# Swaps in a minibinder against a bacterial HTH marR-type domain-containing protein

Target sequence: MGSIRRLVRAVSLDSAKMSRQFSLTAPQSGVLRSLASNGPISSAQLSRELYVTPSNITGIIDRLEKKGLVQRVRKEGDRRVALIMLTQAGEQLSSQLPDPIEIKLISALSDLESKKIADLRGALKLMLRLVDAQEIEDDPLH

Starting binder, 82 residues: SRYMLAHLKYIYHLYSALLMVLKVELMRLEEALKKTKDGKKAKKIEKQIAKKKKEIDKANKGHEKKLEEIEELKKEMAAASQ

Predicted complex (target, then binder):
């Protein structure tokens, strides 16, 4: 239980900082950091690096493109894969981002035994079922 | 209200925490797949990876929905204070 509280608190503090200072969600900042380090790269590469599904990464990229922070680029004659890269605005913003809390938290979680990780997953799912109306059926009669 | 906003943010952060845990589990499965030479064992791990990716997708959808609800509530609160 103490591990869950520390994890949620760390995530919430980082999320508040990203939203307040940069108008970014955590997934959005993750994409910007990956592109700053490894871009230009494909959405498939981003999906693999960030461990998100292709459907989710597309939505994140669309939001960042709408914000003017990333762009899709295609080489002439290469219609198979669009590459994603930072715009100049995206490069400037990503250079201002603090060190990624996600890397520190994932590293700490990666040091835990598989049973402890599974226990954390189960506890978090249970907490969501108890407090999130969409996870708990709102009204089975409707 | 201010209480409802805090509640939605708490749920949002629970989803964030769950996603990090699920990502660690996915990373471990993917590493196990790289080390596996047995075709039957590799297929079993691939099925586990597919299940984990579905769990991540579901959690991402809940996470995104809470963000939408937070933004809508903030908009309603701003309009009410004018």

The binder's first helix lies on a largely hydrophobic target surface that includes L7, V11, L105, I106, L124 and L128, bordered by charged E102, R121, K125 and D132. Its second helix forms salt bridges with target K125 and D132. All structures and binding effects here, however plausible, are computed rather than measured.

Each candidate swaps binder residues in the parent, the best design so far, and is compared with it.

## A17→L

Problem: Characterise the predicted binding outcome of A17→L.

Solution: Essentially unchanged, so the parent stays. In helix 1, leucine keeps alanine's contacts with target L7 and L124 and adds V8. A larger hydrophobic side chain seems to fit without net benefit.

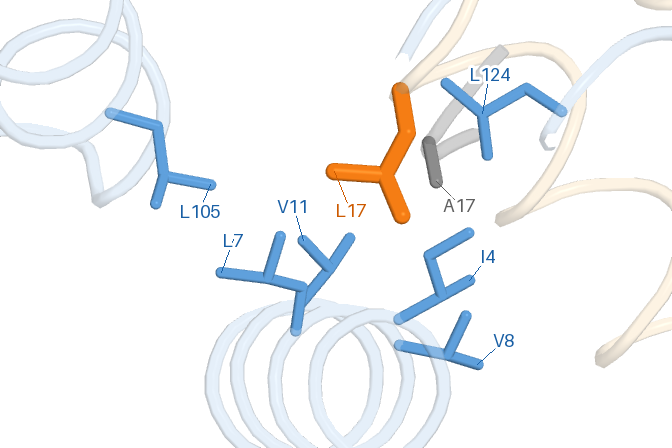
A17→L, with the old side chain gray, the new one orange, and target residues including L7, V8 and L124 blue. These views use one predicted model apiece and draw its polar contacts as dashes; the text counts only contacts that most of the models share.

## E69→Q

Problem: For E69→Q, indicate the direction of any predicted change in binding.

Solution: No appreciable change, and the swap is dropped. Neither glutamate nor glutamine at this helix 2 position makes lasting contact with the target.

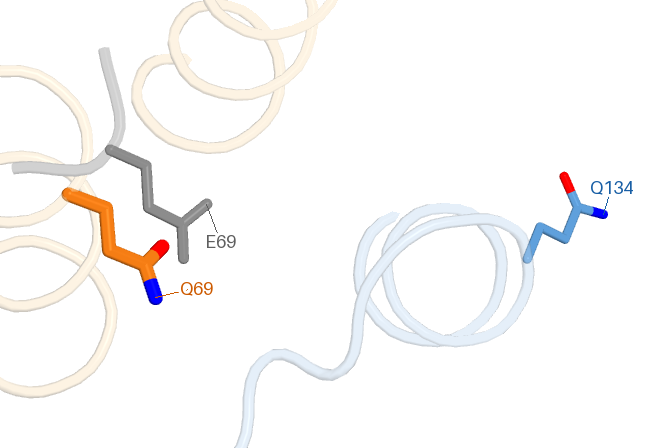
E69→Q with target Q134.

## M27→K

Problem: Does modelled binding survive M27→K intact?

Solution: Yes, about intact, though the parent stays. Methionine in helix 1 touches target I106, whereas lysine finds no regular partner, suggesting that this contact is dispensable.

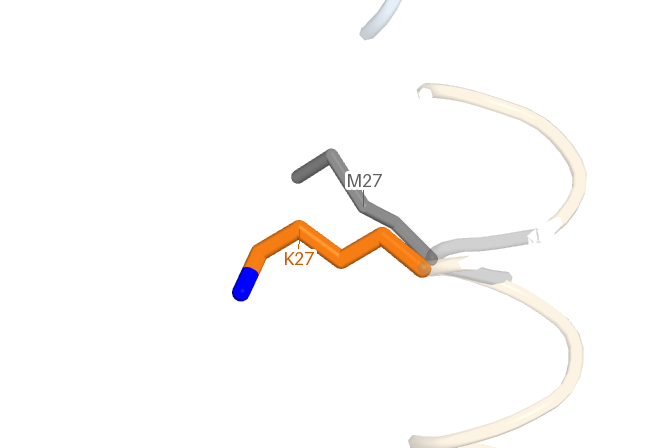
M27→K, with the old binder overlaid on the new pose and no target residue near enough to draw.

## E69→R

Problem: Characterise the expected effect of E69→R.

Solution: Binding is predicted to stay similar, and the swap is dropped. Unlike glutamate, arginine forms a salt bridge with target E135, which binder K66 also gains. Competition from water may limit the value of these pairs.

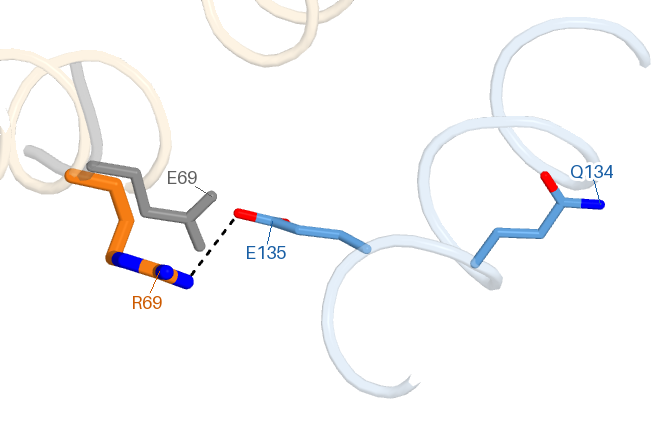
E69→R with target Q134 and E135.

## M20→E

Problem: Which way, if any, does M20→E move predicted binding?

Solution: Downward, so the parent stays. Methionine in helix 1 rests against target V11, E102 and L105. Glutamate only grazes this area, and binder K23 loses its salt bridge to target E102. A charge probably suits this largely greasy patch poorly.

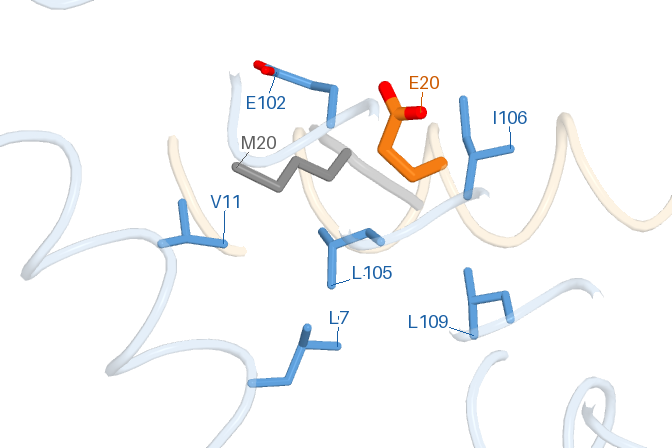
M20→E with target V11, E102, L105 and I106.

## D57→M

Problem: Does computed binding survive D57→M intact?

Solution: Yes, and it improves, making this the parent. Aspartate in helix 2 hardly reaches target T53, while methionine lies against target Y51, whose aromatic ring plausibly favors a flexible, nonpolar neighbor. Binder K53, N60 and L67 also gain contacts, with target Y51, the L50 backbone and T25 respectively.

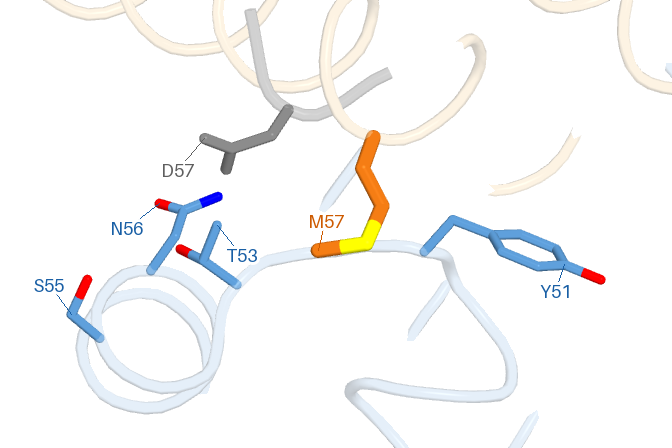
D57→M with target Y51 and T53.

## I11→Q, E25→Y, K53→L and L67→P

Problem: Characterise predicted binding after I11→Q, E25→Y, K53→L and L67→P.

Solution: Impaired, so none is kept. In helix 1, Q11 gains hydrogen bonds to target D132 and E135, but Y25 forfeits the salt bridge to target R121. In helix 2, L53 still meets target Y51, while P67 largely loses leucine's contacts with target T25 and P27. Proline may disturb the helix, but no swap is isolated.

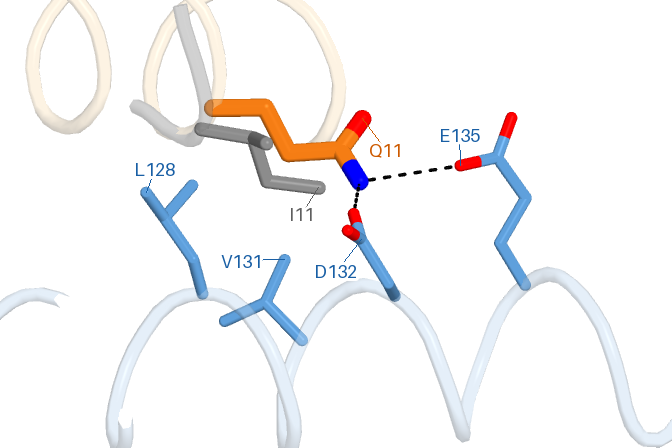
I11→Q with target V131, D132 and E135.

## E25→R, I56→R, M57→A and K66→R

Problem: Indicate the direction of any modelled binding change with E25→R, I56→R, M57→A and K66→R.

Solution: Downward, and the parent stays. Binder positions 53, 56 and 57 all release target Y51, and R25 replaces the salt bridge to target R121 with a like charge. Either loss could outweigh the bridge that binder R66 adds to target E135.

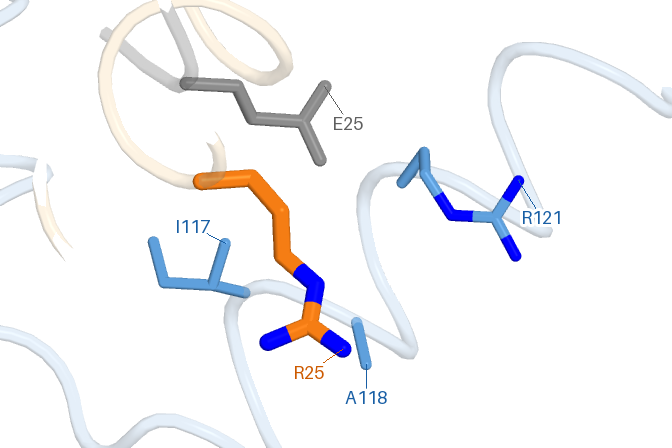
E25→R with target I117, A118 and R121.

## S16→F

Problem: Is binding expected to survive S16→F intact?

Solution: Yes, at much the same level, so the parent stays. Serine in helix 1 touches target V11, and phenylalanine extends to A26, I101 and E102 as well. The contacts do not explain the lack of gain.

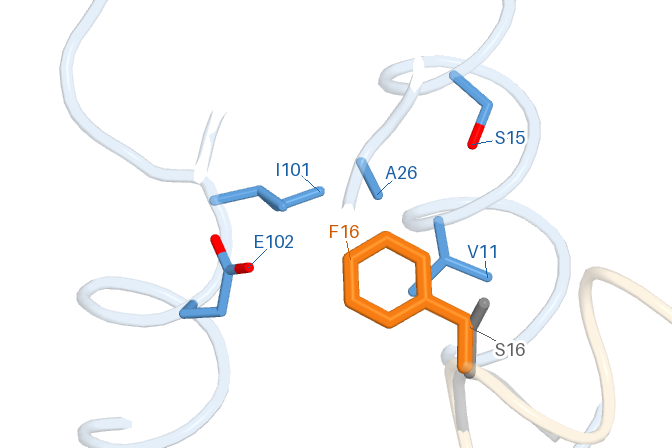
S16→F with target V11, A26, I101 and E102.

## Y12→W, L18→K, V21→P and L26→F

Problem: Characterise modelled binding after Y12→W, L18→K, V21→P and L26→F.

Solution: Severely impaired, and all are dropped. The candidate cannot be placed reliably, so its contacts are unknown. In the parent's helix 1, Y12 skims the target, L26 meets target Y51, and L18 and V21 cover the target's L120–L128 stretch. A buried lysine and a helix-breaking proline are plausible but unproven causes.

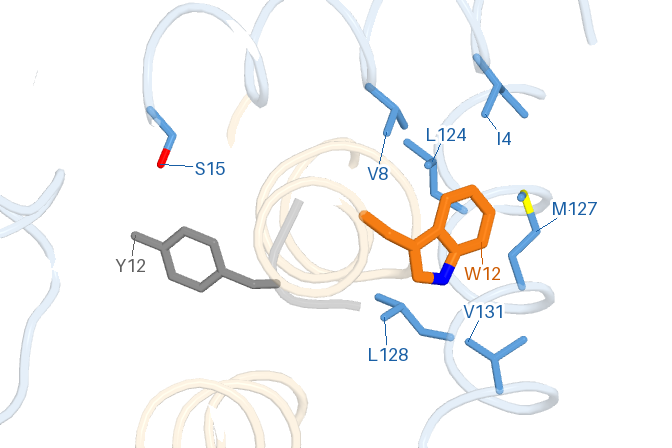
Y12→W overlaid on the parent's pose, with target residues including V8, S15 and M127.

## A17→E

Problem: In which direction, if any, does A17→E shift computed binding?

Solution: Sharply downward, so alanine stays. Glutamate leaves target L7, touches V8 and forms salt bridges with target R5 and R9, while remaining against L124. Since leucine is tolerated here, charge in a hydrophobic spot is a likelier problem than size.

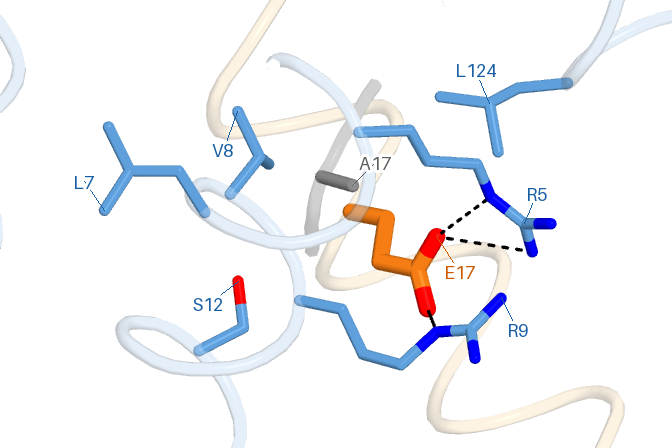
A17→E with target R5, L7, R9 and L124.

## H13→D, S16→F, N60→S and H63→W

Problem: Does predicted binding survive H13→D, S16→F, N60→S and H63→W intact?

Solution: Yes, and it improves, so all four enter the parent. In helix 1, D13 adds a hydrogen bond to target S12, and F16 reaches beyond target V11 to A26 and I101. In helix 2, S60 keeps the hydrogen bond to target Y51's backbone but loses that to L50. Binder W63 covers target A26 and P27, where histidine only brushed A26. The two aromatic groups may bury this patch together, but no single swap can take credit.

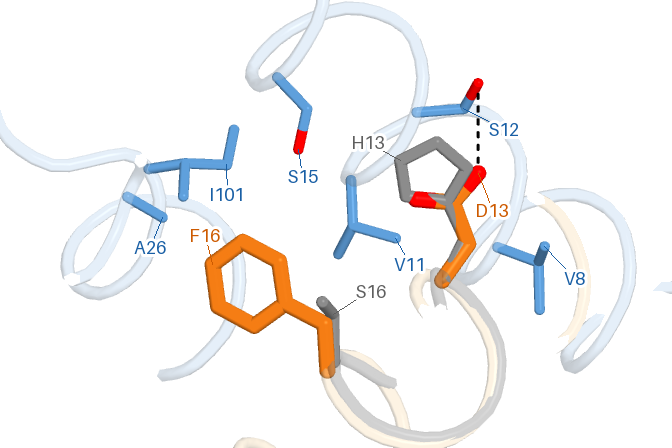
H13→D and S16→F with target V11, S12, A26 and I101.

## D13→V, L18→K, E25→Y and K66→Q

Problem: Characterise computed binding after D13→V, L18→K, E25→Y and K66→Q.

Solution: Greatly impaired, so the parent stays. Binder V13 loses the hydrogen bond to target S12, while binder Y25 and Q66 give up salt bridges to target R121 and D132. Leucine at binder position 18 nestles against target R121, L124 and K125, whereas lysine scarcely engages. L18→K appears in an earlier steep decline too, which is suggestive but does not isolate it.

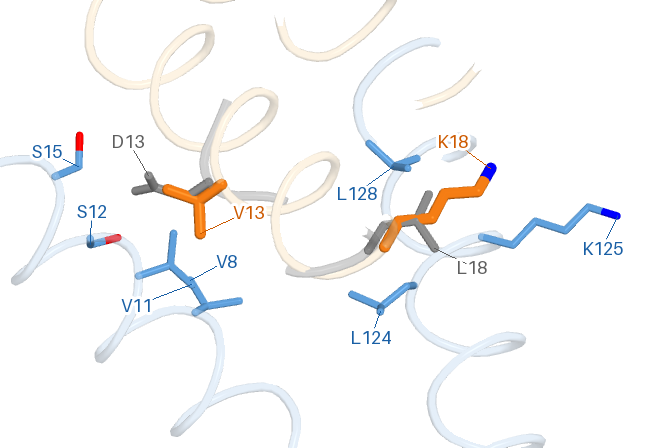
D13→V and L18→K with target V11, S12, L124 and L128.

## M20→R

Problem: For M20→R, indicate the direction of any predicted binding change.

Solution: Steeply downward, so methionine stays. Arginine retains contact with target E102 but loses L105, and binder M57 and W63 lose target Y51 and A26 respectively. With both charges faring poorly, this position apparently needs a nonpolar side chain despite the nearby acid.

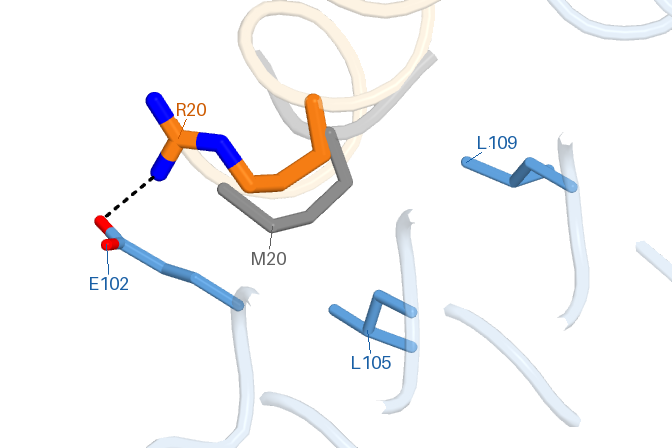
M20→R with target E102, L105 and L109.

## D13→V, A17→P, E64→V and E68→P

Problem: Does modelled binding survive D13→V, A17→P, E64→V and E68→P intact?

Solution: No, it weakens greatly, and none is kept. Binder V64 gains target V52 and I60, P17 gains target V11, and P68 reaches target R63. However, hydrogen bonds to target S12, N56 and D132 disappear. A proline in each helix may distort the backbone, masking any useful swap.

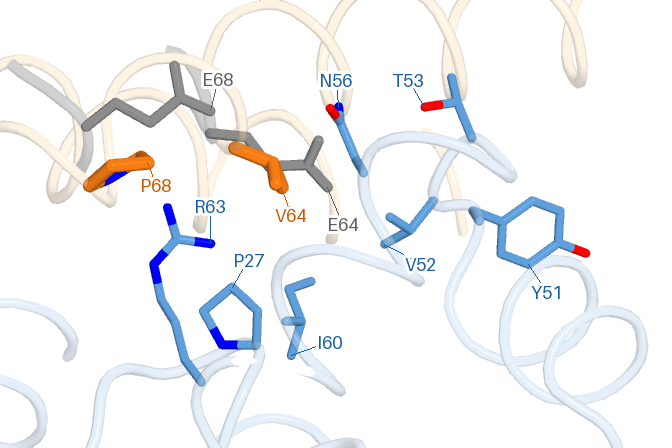
E64→V and E68→P with target V52, N56, I60 and R63.

## E64→M

Problem: Characterise the predicted binding outcome of E64→M.

Solution: Improved, and this becomes the parent. Methionine in helix 2 gives up glutamate's hydrogen bond to target N56 but still touches that residue, adding target P27, V52 and I60. Filling this mostly nonpolar patch probably outweighs the lost bond.

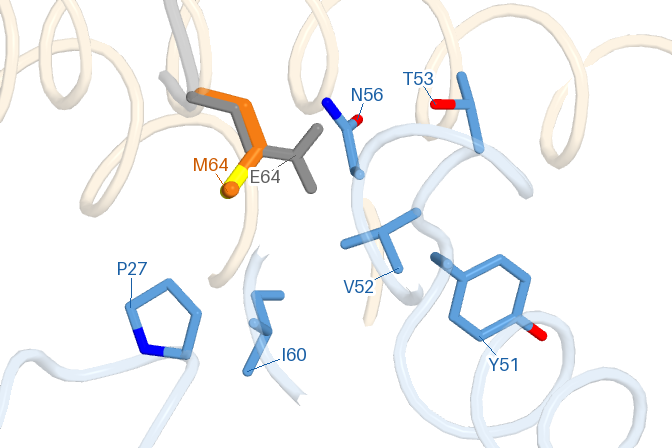
E64→M with target P27, V52, N56 and I60.

## E25→D

Problem: Which way, if any, is binding expected to move with E25→D?

Solution: Neither way appreciably, so glutamate stays. The shorter aspartate no longer lies against target I117 and R121 but preserves the R121 salt bridge, suggesting that charge matters more than reach.

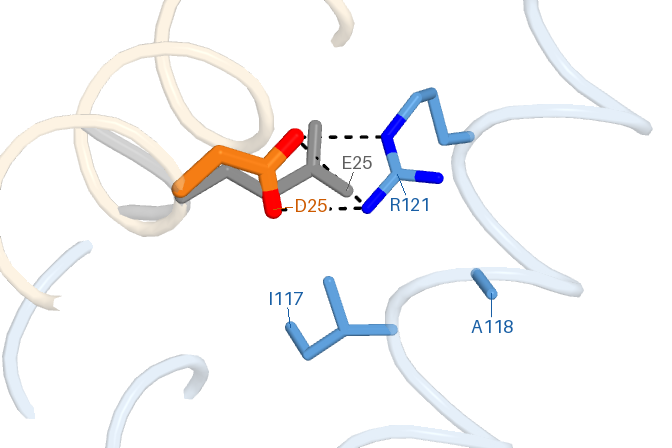
E25→D with target I117, A118 and R121.

## D13→H

Problem: Does computed binding survive D13→H intact?

Solution: Yes, essentially intact, and the parent stays. The restored histidine still touches target V11 and S12, hydrogen bonding to S15 instead of S12. Aspartate therefore seems inessential to the earlier four-swap gain.

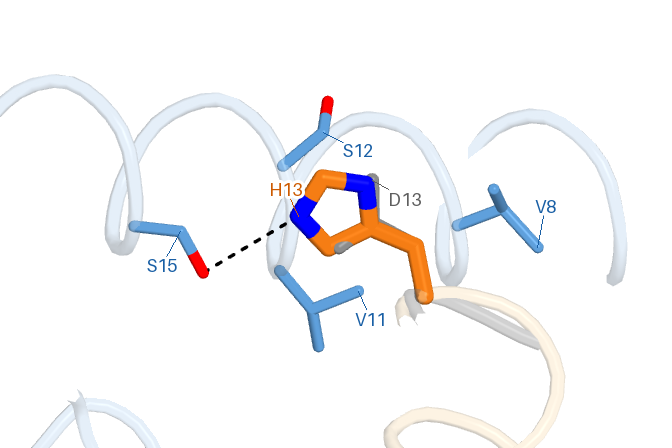
D13→H with target V11, S12 and S15.

## The resulting design

The best design overall is: SRYMLAHLKYIYDLYFALLMVLKVELMRLEEALKKTKDGKKAKKIEKQIAKKKKEIMKASKGWMKKLEEIEELKKEMAAASQ

It carries H13→D, S16→F, D57→M, N60→S, H63→W and E64→M. It is predicted to bind far better than the starting binder, with a confidently modelled interface.

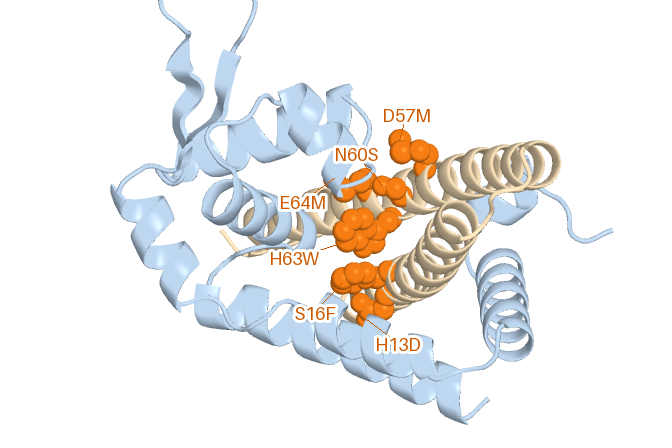
The final complex, with the target pale blue, the binder pale orange, and side chains that differ from the start as orange spheres.

## What this target wants

On binder helix 1, the predictions favor a nonpolar face: alanine or leucine at 17 against target L7 and L124, and methionine at 20 against target L105. Binder L18, V21 and an acid at 25 facing target R121 also appear useful, although they are lost only in combined swaps.

On helix 2, they favor methionine at 57 against target Y51 and at 64 against target P27, V52 and I60. Aromatic residues at binder positions 16 and 63, around target A26, are supported only as part of a group. Binder positions 13, 27 and 69 tolerate the alternatives tried singly.

The predictions argue against either charge at binder position 20, an acid at 17 and, less certainly, lysine at 18 or proline within the helices. Overall, they favor covering more nonpolar target surface over adding salt bridges.